# A minibinder at the strand edge of a galectin-1-like protein

The target is galectin-1-like from Hyperolius riggenbachi: MVCPANMMHGLFVLMTNLQLKQGQSVEVKGFIPQDAKYFAVTMGKDASNLALFFGARFESHGDINKIILNSRQANSWGAEVKEDSFPFWQGAETTVCFTFYGYKITTCLPSGEQITFPLRFEMDKISYVSMESFHLKSFTVRNTCACV

The starting binder has 94 residues: MKPLDLEEMRLEVDPETGNAELTITVSVDGKTATFRILISRQPGKDGDTYVLLIYRVEGDKLTPVAVIEVEADEGDYSAVIEEAFEAIEEYLSA

Predicted structure:
């Protein structure tokens, strides 16, 4: 039996020096490992300055099937927001789309449900996107709203 | 050199191999240009080498732009994309 060495590839993908401007969307498609405890997508200026942390917790930090939203400014986490919708399954492909506005980020879930998270500090463009704990299959930037 | 205004970007990754395809559409001075980058991952003991074949796309026509080798950690597509953008900027500035 041959176990491909690259089965774990794409479990942490970092994009920097992006120039995602207001009105643009990021669509992320990937495969959630069968044994995943969580996966996360973050976006902002850099690791210390995130307009959005989007975390899907299957079983992590005492949460079971919860979406966690937060921000990070000067390396300090803001107030955590928990969402009850959880249209994610271990061992399945998923697609999540984020649209950047000047005052909020709208997230379109695979169910078609939208979550809005306010911009808690000024950020002209998104230049940093990280994706972890799922196998990234595609990352798309476009000028149209992908969620509706 | 003029900054590139990103109109669209699509990165598709093969999770088994780490090979990828990148499509970039940029706008410079009100005109758009589309590029296709074929990315082959060459695994190594002390890091990976990514070979980029960069083409300009005009309908059915593919024009070679560059062939680039990029050394990067596994999964660090930001370094790969950055080198692709630099090559595209040079091409458009010529």

The site consists of β-strands and adjoining loops. The binder's first strand pairs with the backbone of target Lys137, Phe139 and Val141, while its first helix lies against target Val13 through Thr16. Binder Arg41 and Glu74 meet a target loop at His9.

Each variant is compared with the parent sequence, the best binder up to that point. All structures and binding effects are computed estimates that await experimental confirmation.

## 1. E12N and S78N

Computationally, the binder carrying E12N and S78N binds less favorably than the parent sequence. In the helix, Asn78 hydrogen-bonds to target Thr16 but gives up serine's backbone bond to target Leu14 and contact with Met15, possibly a poor exchange. Binder position 12 remains peripheral.

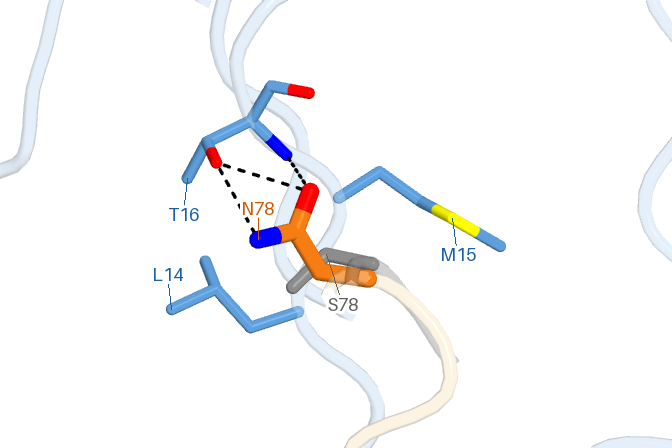
S78N beside target Leu14, Met15 and Thr16, with the old side chain gray, the new one orange and target residues blue. In every panel, a dashed line is a polar contact in that particular model; the text goes by what most predictions agree on, which may be fewer bonds.

## 2. M9L and G75F

M9L with G75F seems to hurt predicted binding. Leu9 keeps methionine's strand contacts with target Phe139 and Val141, and loop residue Phe75 only grazes target Val13. The cost may lie elsewhere: binder Asp5 loses its salt bridge to target Lys21, and binder Ser78 its contacts with target Leu14 and Met15.

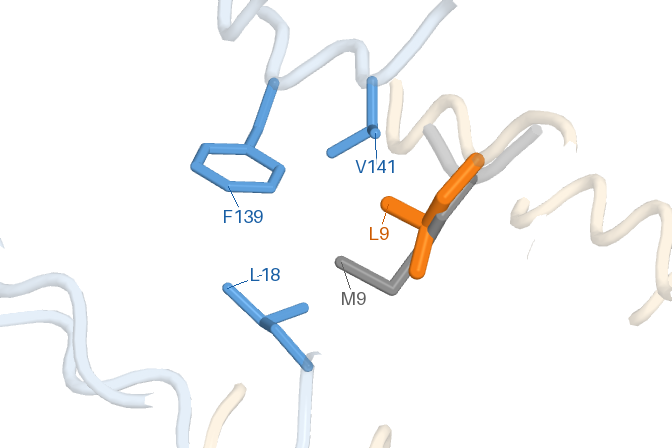
M9L near target Leu18, Phe139 and Val141.

## 3. R10S and E82I

Taken together, R10S and E82I appear to disfavor modelled binding. Serine removes a positive charge near target Arg142, but also the strand's hydrogen bond to target Thr140, which may matter more. In the helix, Ile82 finds little to touch.

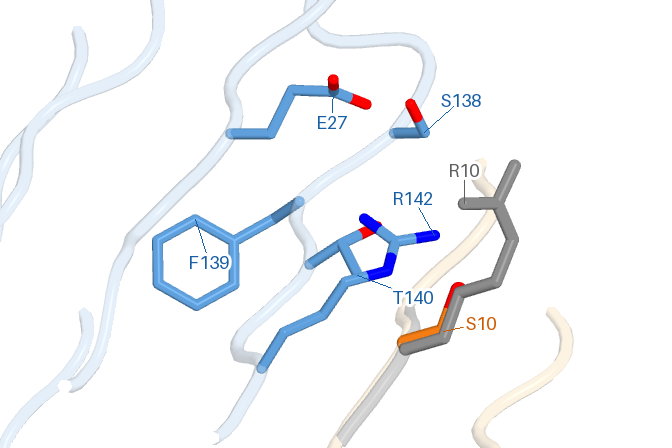
R10S with target Ser138, Thr140 and Arg142.

## 4. G18Q and E74D

Computed against the parent sequence, G18Q with E74D is flat for binding and is not retained. The shorter Asp74 preserves the loop's hydrogen bond to target His9, which Gln18 in the second strand now also meets. Binder Tyr77 gains a backbone bond to target Leu14, while binder Ser78 leaves target Met15.

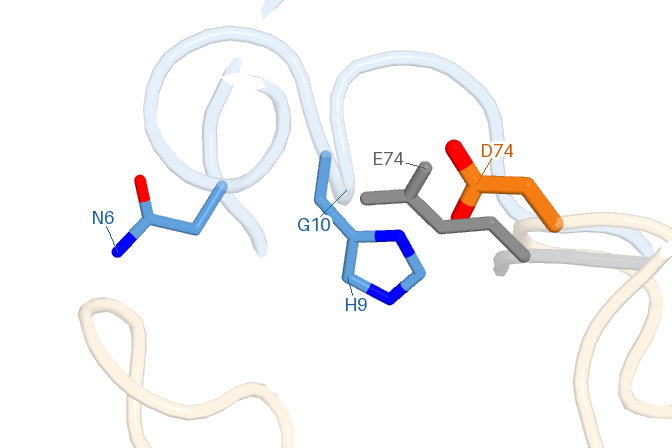
E74D beside target Asn6, His9 and Gly10.

## 5. L6M and E12A

With L6M and E12A, the predicted interaction suffers. In the first strand, Met6 rests against target Leu18 and Val141, and the hydrogen bond to target Gln24 passes from binder Leu6 to Glu7, which also pairs with target Lys21. Binder Ala12 stays marginal. These contacts do not explain the decline.

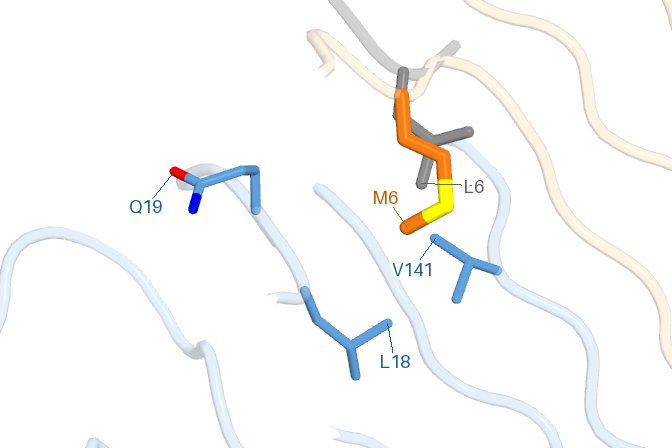
L6M near target Leu18, Gln19 and Val141.

## 6. R10H and P15E

Computationally, the binder carrying R10H and P15E binds more favorably, and it becomes the parent sequence. His10 keeps the hydrogen bond to target Thr140 without arginine's charge beside target Arg142. Loop residue Glu15 trades proline's contact with target His135 for one with Met7 and a backbone bond to target Met8. Reduced repulsion and a freer loop backbone could each contribute.

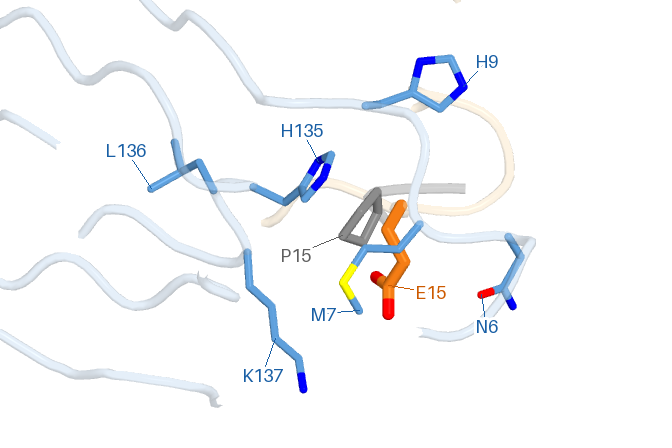
P15E among target Met7, His9, His135 and Lys137.

## 7. D5F and D76E

D5F with D76E seems to weaken predicted binding. Phe5 forfeits the strand's salt bridge to target Lys21 and gains little in return, while loop residue Glu76 loses aspartate's contact with target Leu14. Either loss could be responsible.

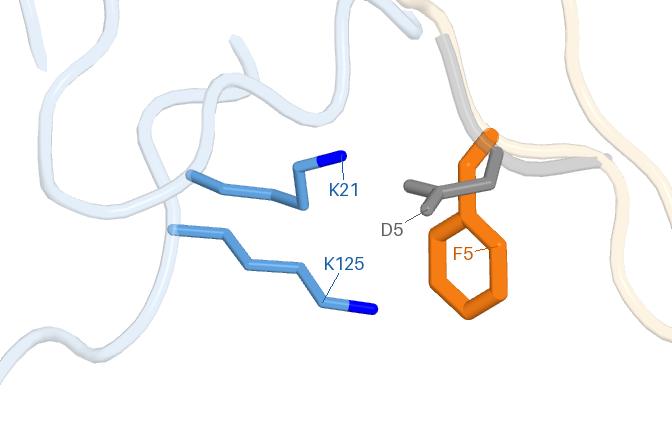
D5F near target Lys21 and Lys125.

## 8. E16K and E74Q

As a pair, E16K and E74Q appear neutral for modelled binding and are not kept. Lys16 loses contact with target Asn6, and Gln74 no longer hydrogen-bonds to target His9. Both loop contacts therefore look dispensable.

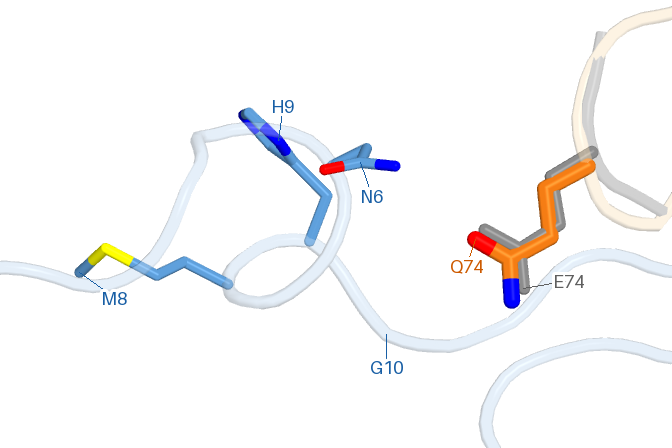
E74Q beside target Asn6, Met8 and His9.

## 9. H10R and E74D

The computed outcome for H10R with E74D is negative for binding. Both positions keep their hydrogen bonds, to target Thr140 and His9 respectively, so the contacts offer no clear cause. Since E74D is tolerated in variant 4, suspicion falls on arginine, perhaps through its charge.

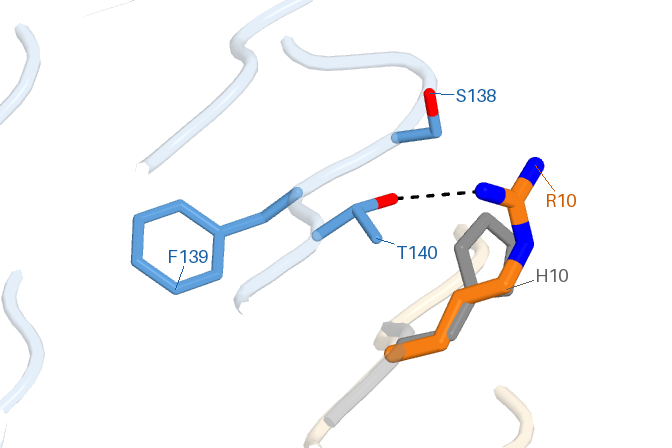
H10R with target Ser138, Phe139 and Thr140.

## 10. V13I and D48V

The predicted interaction benefits from V13I and D48V, and both pass into the parent sequence. Ile13 keeps the backbone bond to target Lys137 and, like valine, has the β-branching that suits a strand. Binder position 48, in the fourth strand, makes no lasting target contact before or after. The contacts leave the gain unexplained.

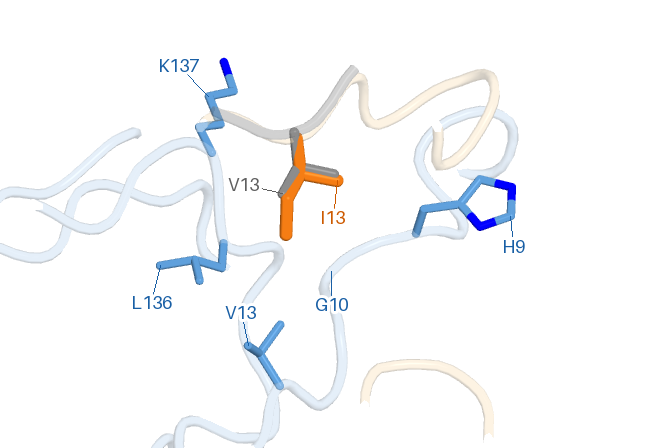
V13I near target Val13, Leu136 and Lys137.

## 11. E7D and I13F

Computationally, the binder carrying E7D and I13F binds far less favorably. In the parent sequence, these strand positions hydrogen-bond to target Asn143 and Lys137. The variant cannot be placed reliably on the target, so blaming aspartate's short reach or phenylalanine's bulk is conjecture.

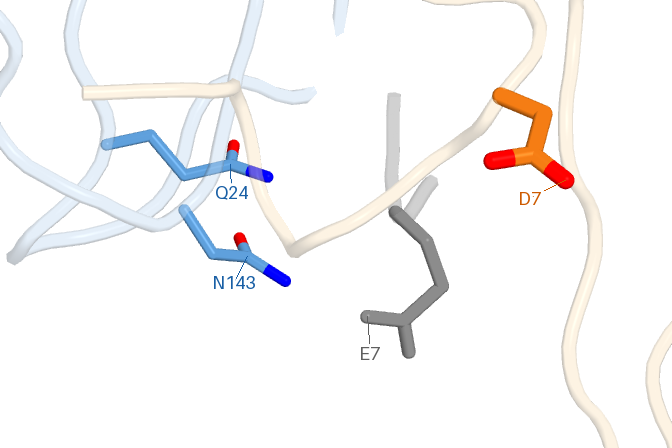
E7D near target Gln24 and Asn143, with the variant superimposed on the earlier design's pose.

## 12. E7D and L11I

E7D with L11I seems to hurt predicted binding severely. Asp7 loses the hydrogen bond to target Asn143. Ile11 maintains strand pairing but shifts its packing from target Met15 to Phe139, and binder Gly75 and Asp76 release target Leu14. Sharing E7D with variant 11 suggests that glutamate's length matters, although neither variant isolates it.

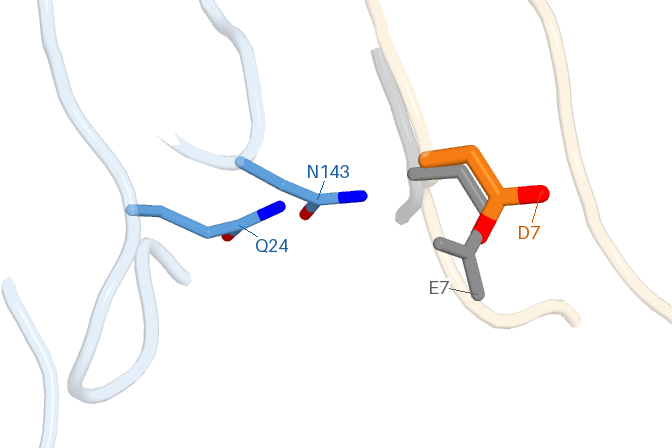
E7D beside target Gln24 and Asn143.

## 13. E16D and R41K

Together, E16D and R41K appear to disfavor modelled binding. Both conserve charge, but Lys41 in the third strand loses arginine's contact with target His9, which binder Glu16 only brushes in the parent sequence. Arginine's flat guanidinium group may suit the histidine ring better than an amine does.

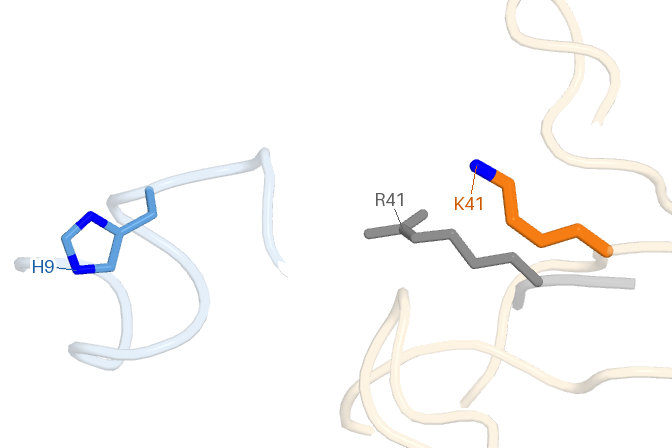
R41K with target His9.

## 14. I81L and E82K

The computed outcome for I81L with E82K is positive for binding, and both join the parent sequence. Leu81 still rests on target Met15, and Lys82 only skims target Asn17. Around them, binder Leu11 gains contact with target Phe139, binder Tyr77 with target Met15, and binder Ser78 with target Asn17. The helix may be seating more snugly.

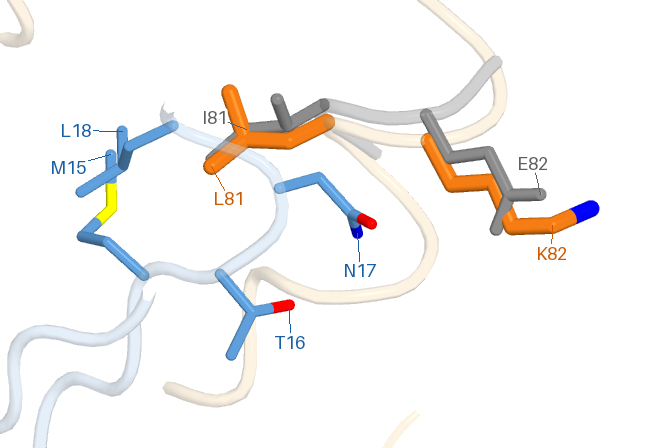
I81L and E82K near target Met15, Thr16, Asn17 and Leu18.

## 15. R41I and Y77I

With R41I and Y77I, the predicted interaction suffers greatly. Ile41 loses target His9. In the helix, Ile77 retains the backbone bond to target Leu14 but lacks tyrosine's packing against target Val13 and Met15. Binder Leu11 also loses its packing with target Met15 and Phe139, suggesting that the hydrophobic cluster loosens as a unit.

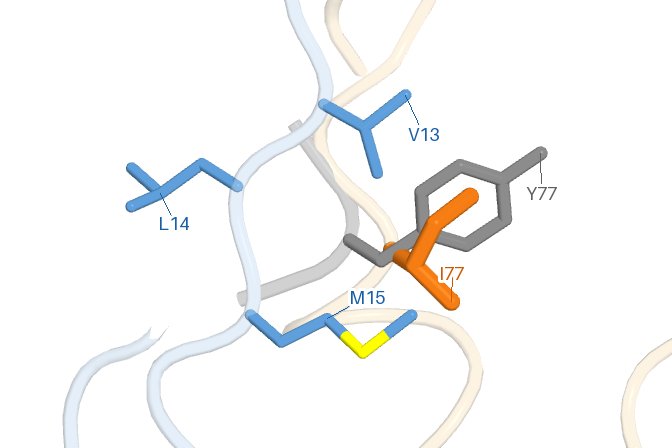
Y77I beside target Val13, Leu14 and Met15.

## 16. I13E and E74Y

Computationally, the binder carrying I13E and E74Y binds less favorably. Glu13 preserves the backbone bond to target Lys137, though charge may be unwelcome at this previously hydrophobic position. Tyr74 reaches target Asn6 and Gly10, but binder Arg41 and Asp76 lose target His9 and Leu14 respectively.

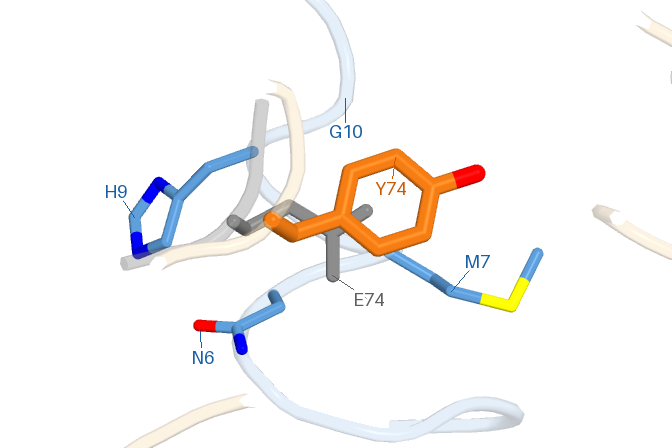
E74Y among target Asn6, Met7, His9 and Gly10.

## 17. D14E and L81P

D14E with L81P seems to impair predicted binding. Binder position 14 stays peripheral. Pro81 touches target Met15 and Leu18, yet binder Leu11 and Asp76 lose target Met15 and Leu14 respectively. Proline lacks an amide hydrogen and may distort the helix.

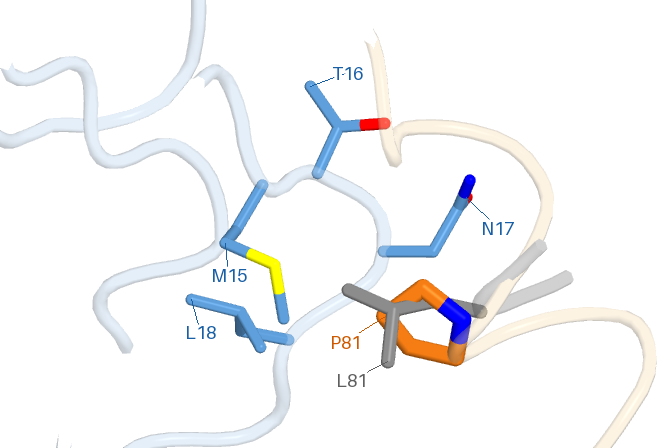
L81P near target Met15, Asn17 and Leu18.

## 18. L6E and S78T

In combination, L6E and S78T appear to disfavor modelled binding strongly. Glu6 bonds to the backbone of target Asn143 in place of leucine's links to target Lys21 and Gln24. Thr78 engages target Leu14 instead of Thr16 and Asn17. Both strand and helix change partners, suggesting a shifted pose.

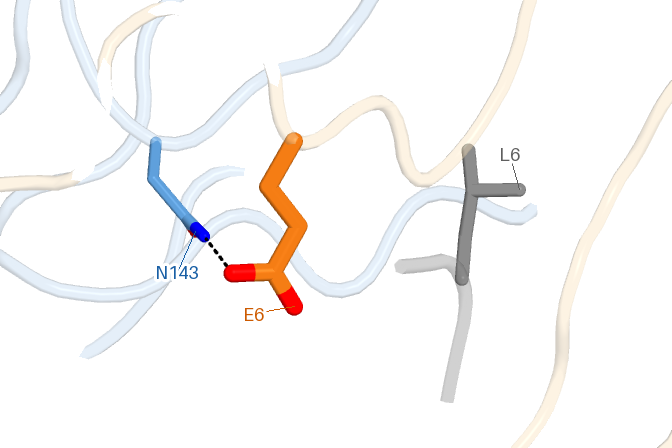
L6E beside target Asn143, with the old binder superimposed on the new pose.

## What the target asks of a binder

Variant 14 is the best design overall, with predicted binding far better than at the start. It carries R10H, V13I, P15E, D48V, I81L and E82K: MKPLDLEEMHLEIDEETGNAELTITVSVDGKTATFRILISRQPGKDGVTYVLLIYRVEGDKLTPVAVIEVEADEGDYSAVLKEAFEAIEEYLSA

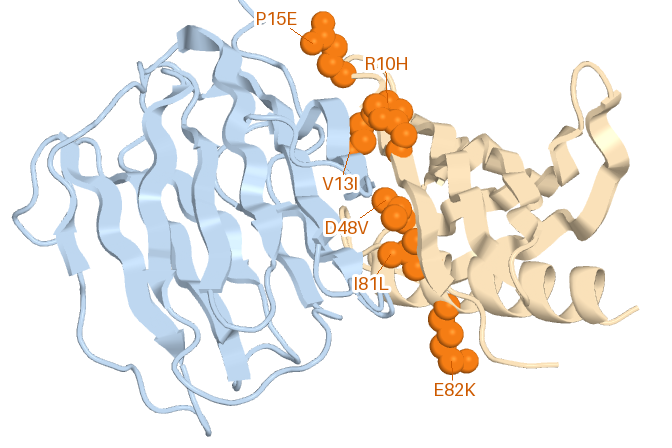
The final complex, with the target pale blue, the binder pale orange and side chains that differ from the start as orange spheres.

The predictions favor a binder strand whose Met9, Leu11 and Ile13 pair with the backbone of target Val141, Phe139 and Lys137. Alongside these nonpolar residues, they favor binder Leu6, a glutamate at 7 that reaches target Asn143, and a largely uncharged hydrogen-bonding partner, His10, for target Thr140. Binder Glu15 extends the interface to target Met7.

Around target Met15, the preferred arrangement is a hydrophobic cluster of binder Leu11, aromatic Tyr77 and Leu81. Beside it, binder Gly75 and Asp76 hold target Leu14, and the small, polar binder Ser78 meets target Thr16. Target His9 appears best served by binder Arg41, whereas binder position 74 is more permissive.

The predictions argue against shortening binder Glu7, placing an aromatic or charged residue at 13, enlarging Ser78, replacing Leu6, Arg41 or Tyr77, and putting proline in the helix. Because the substitutions come in pairs, each single-position preference remains an inference.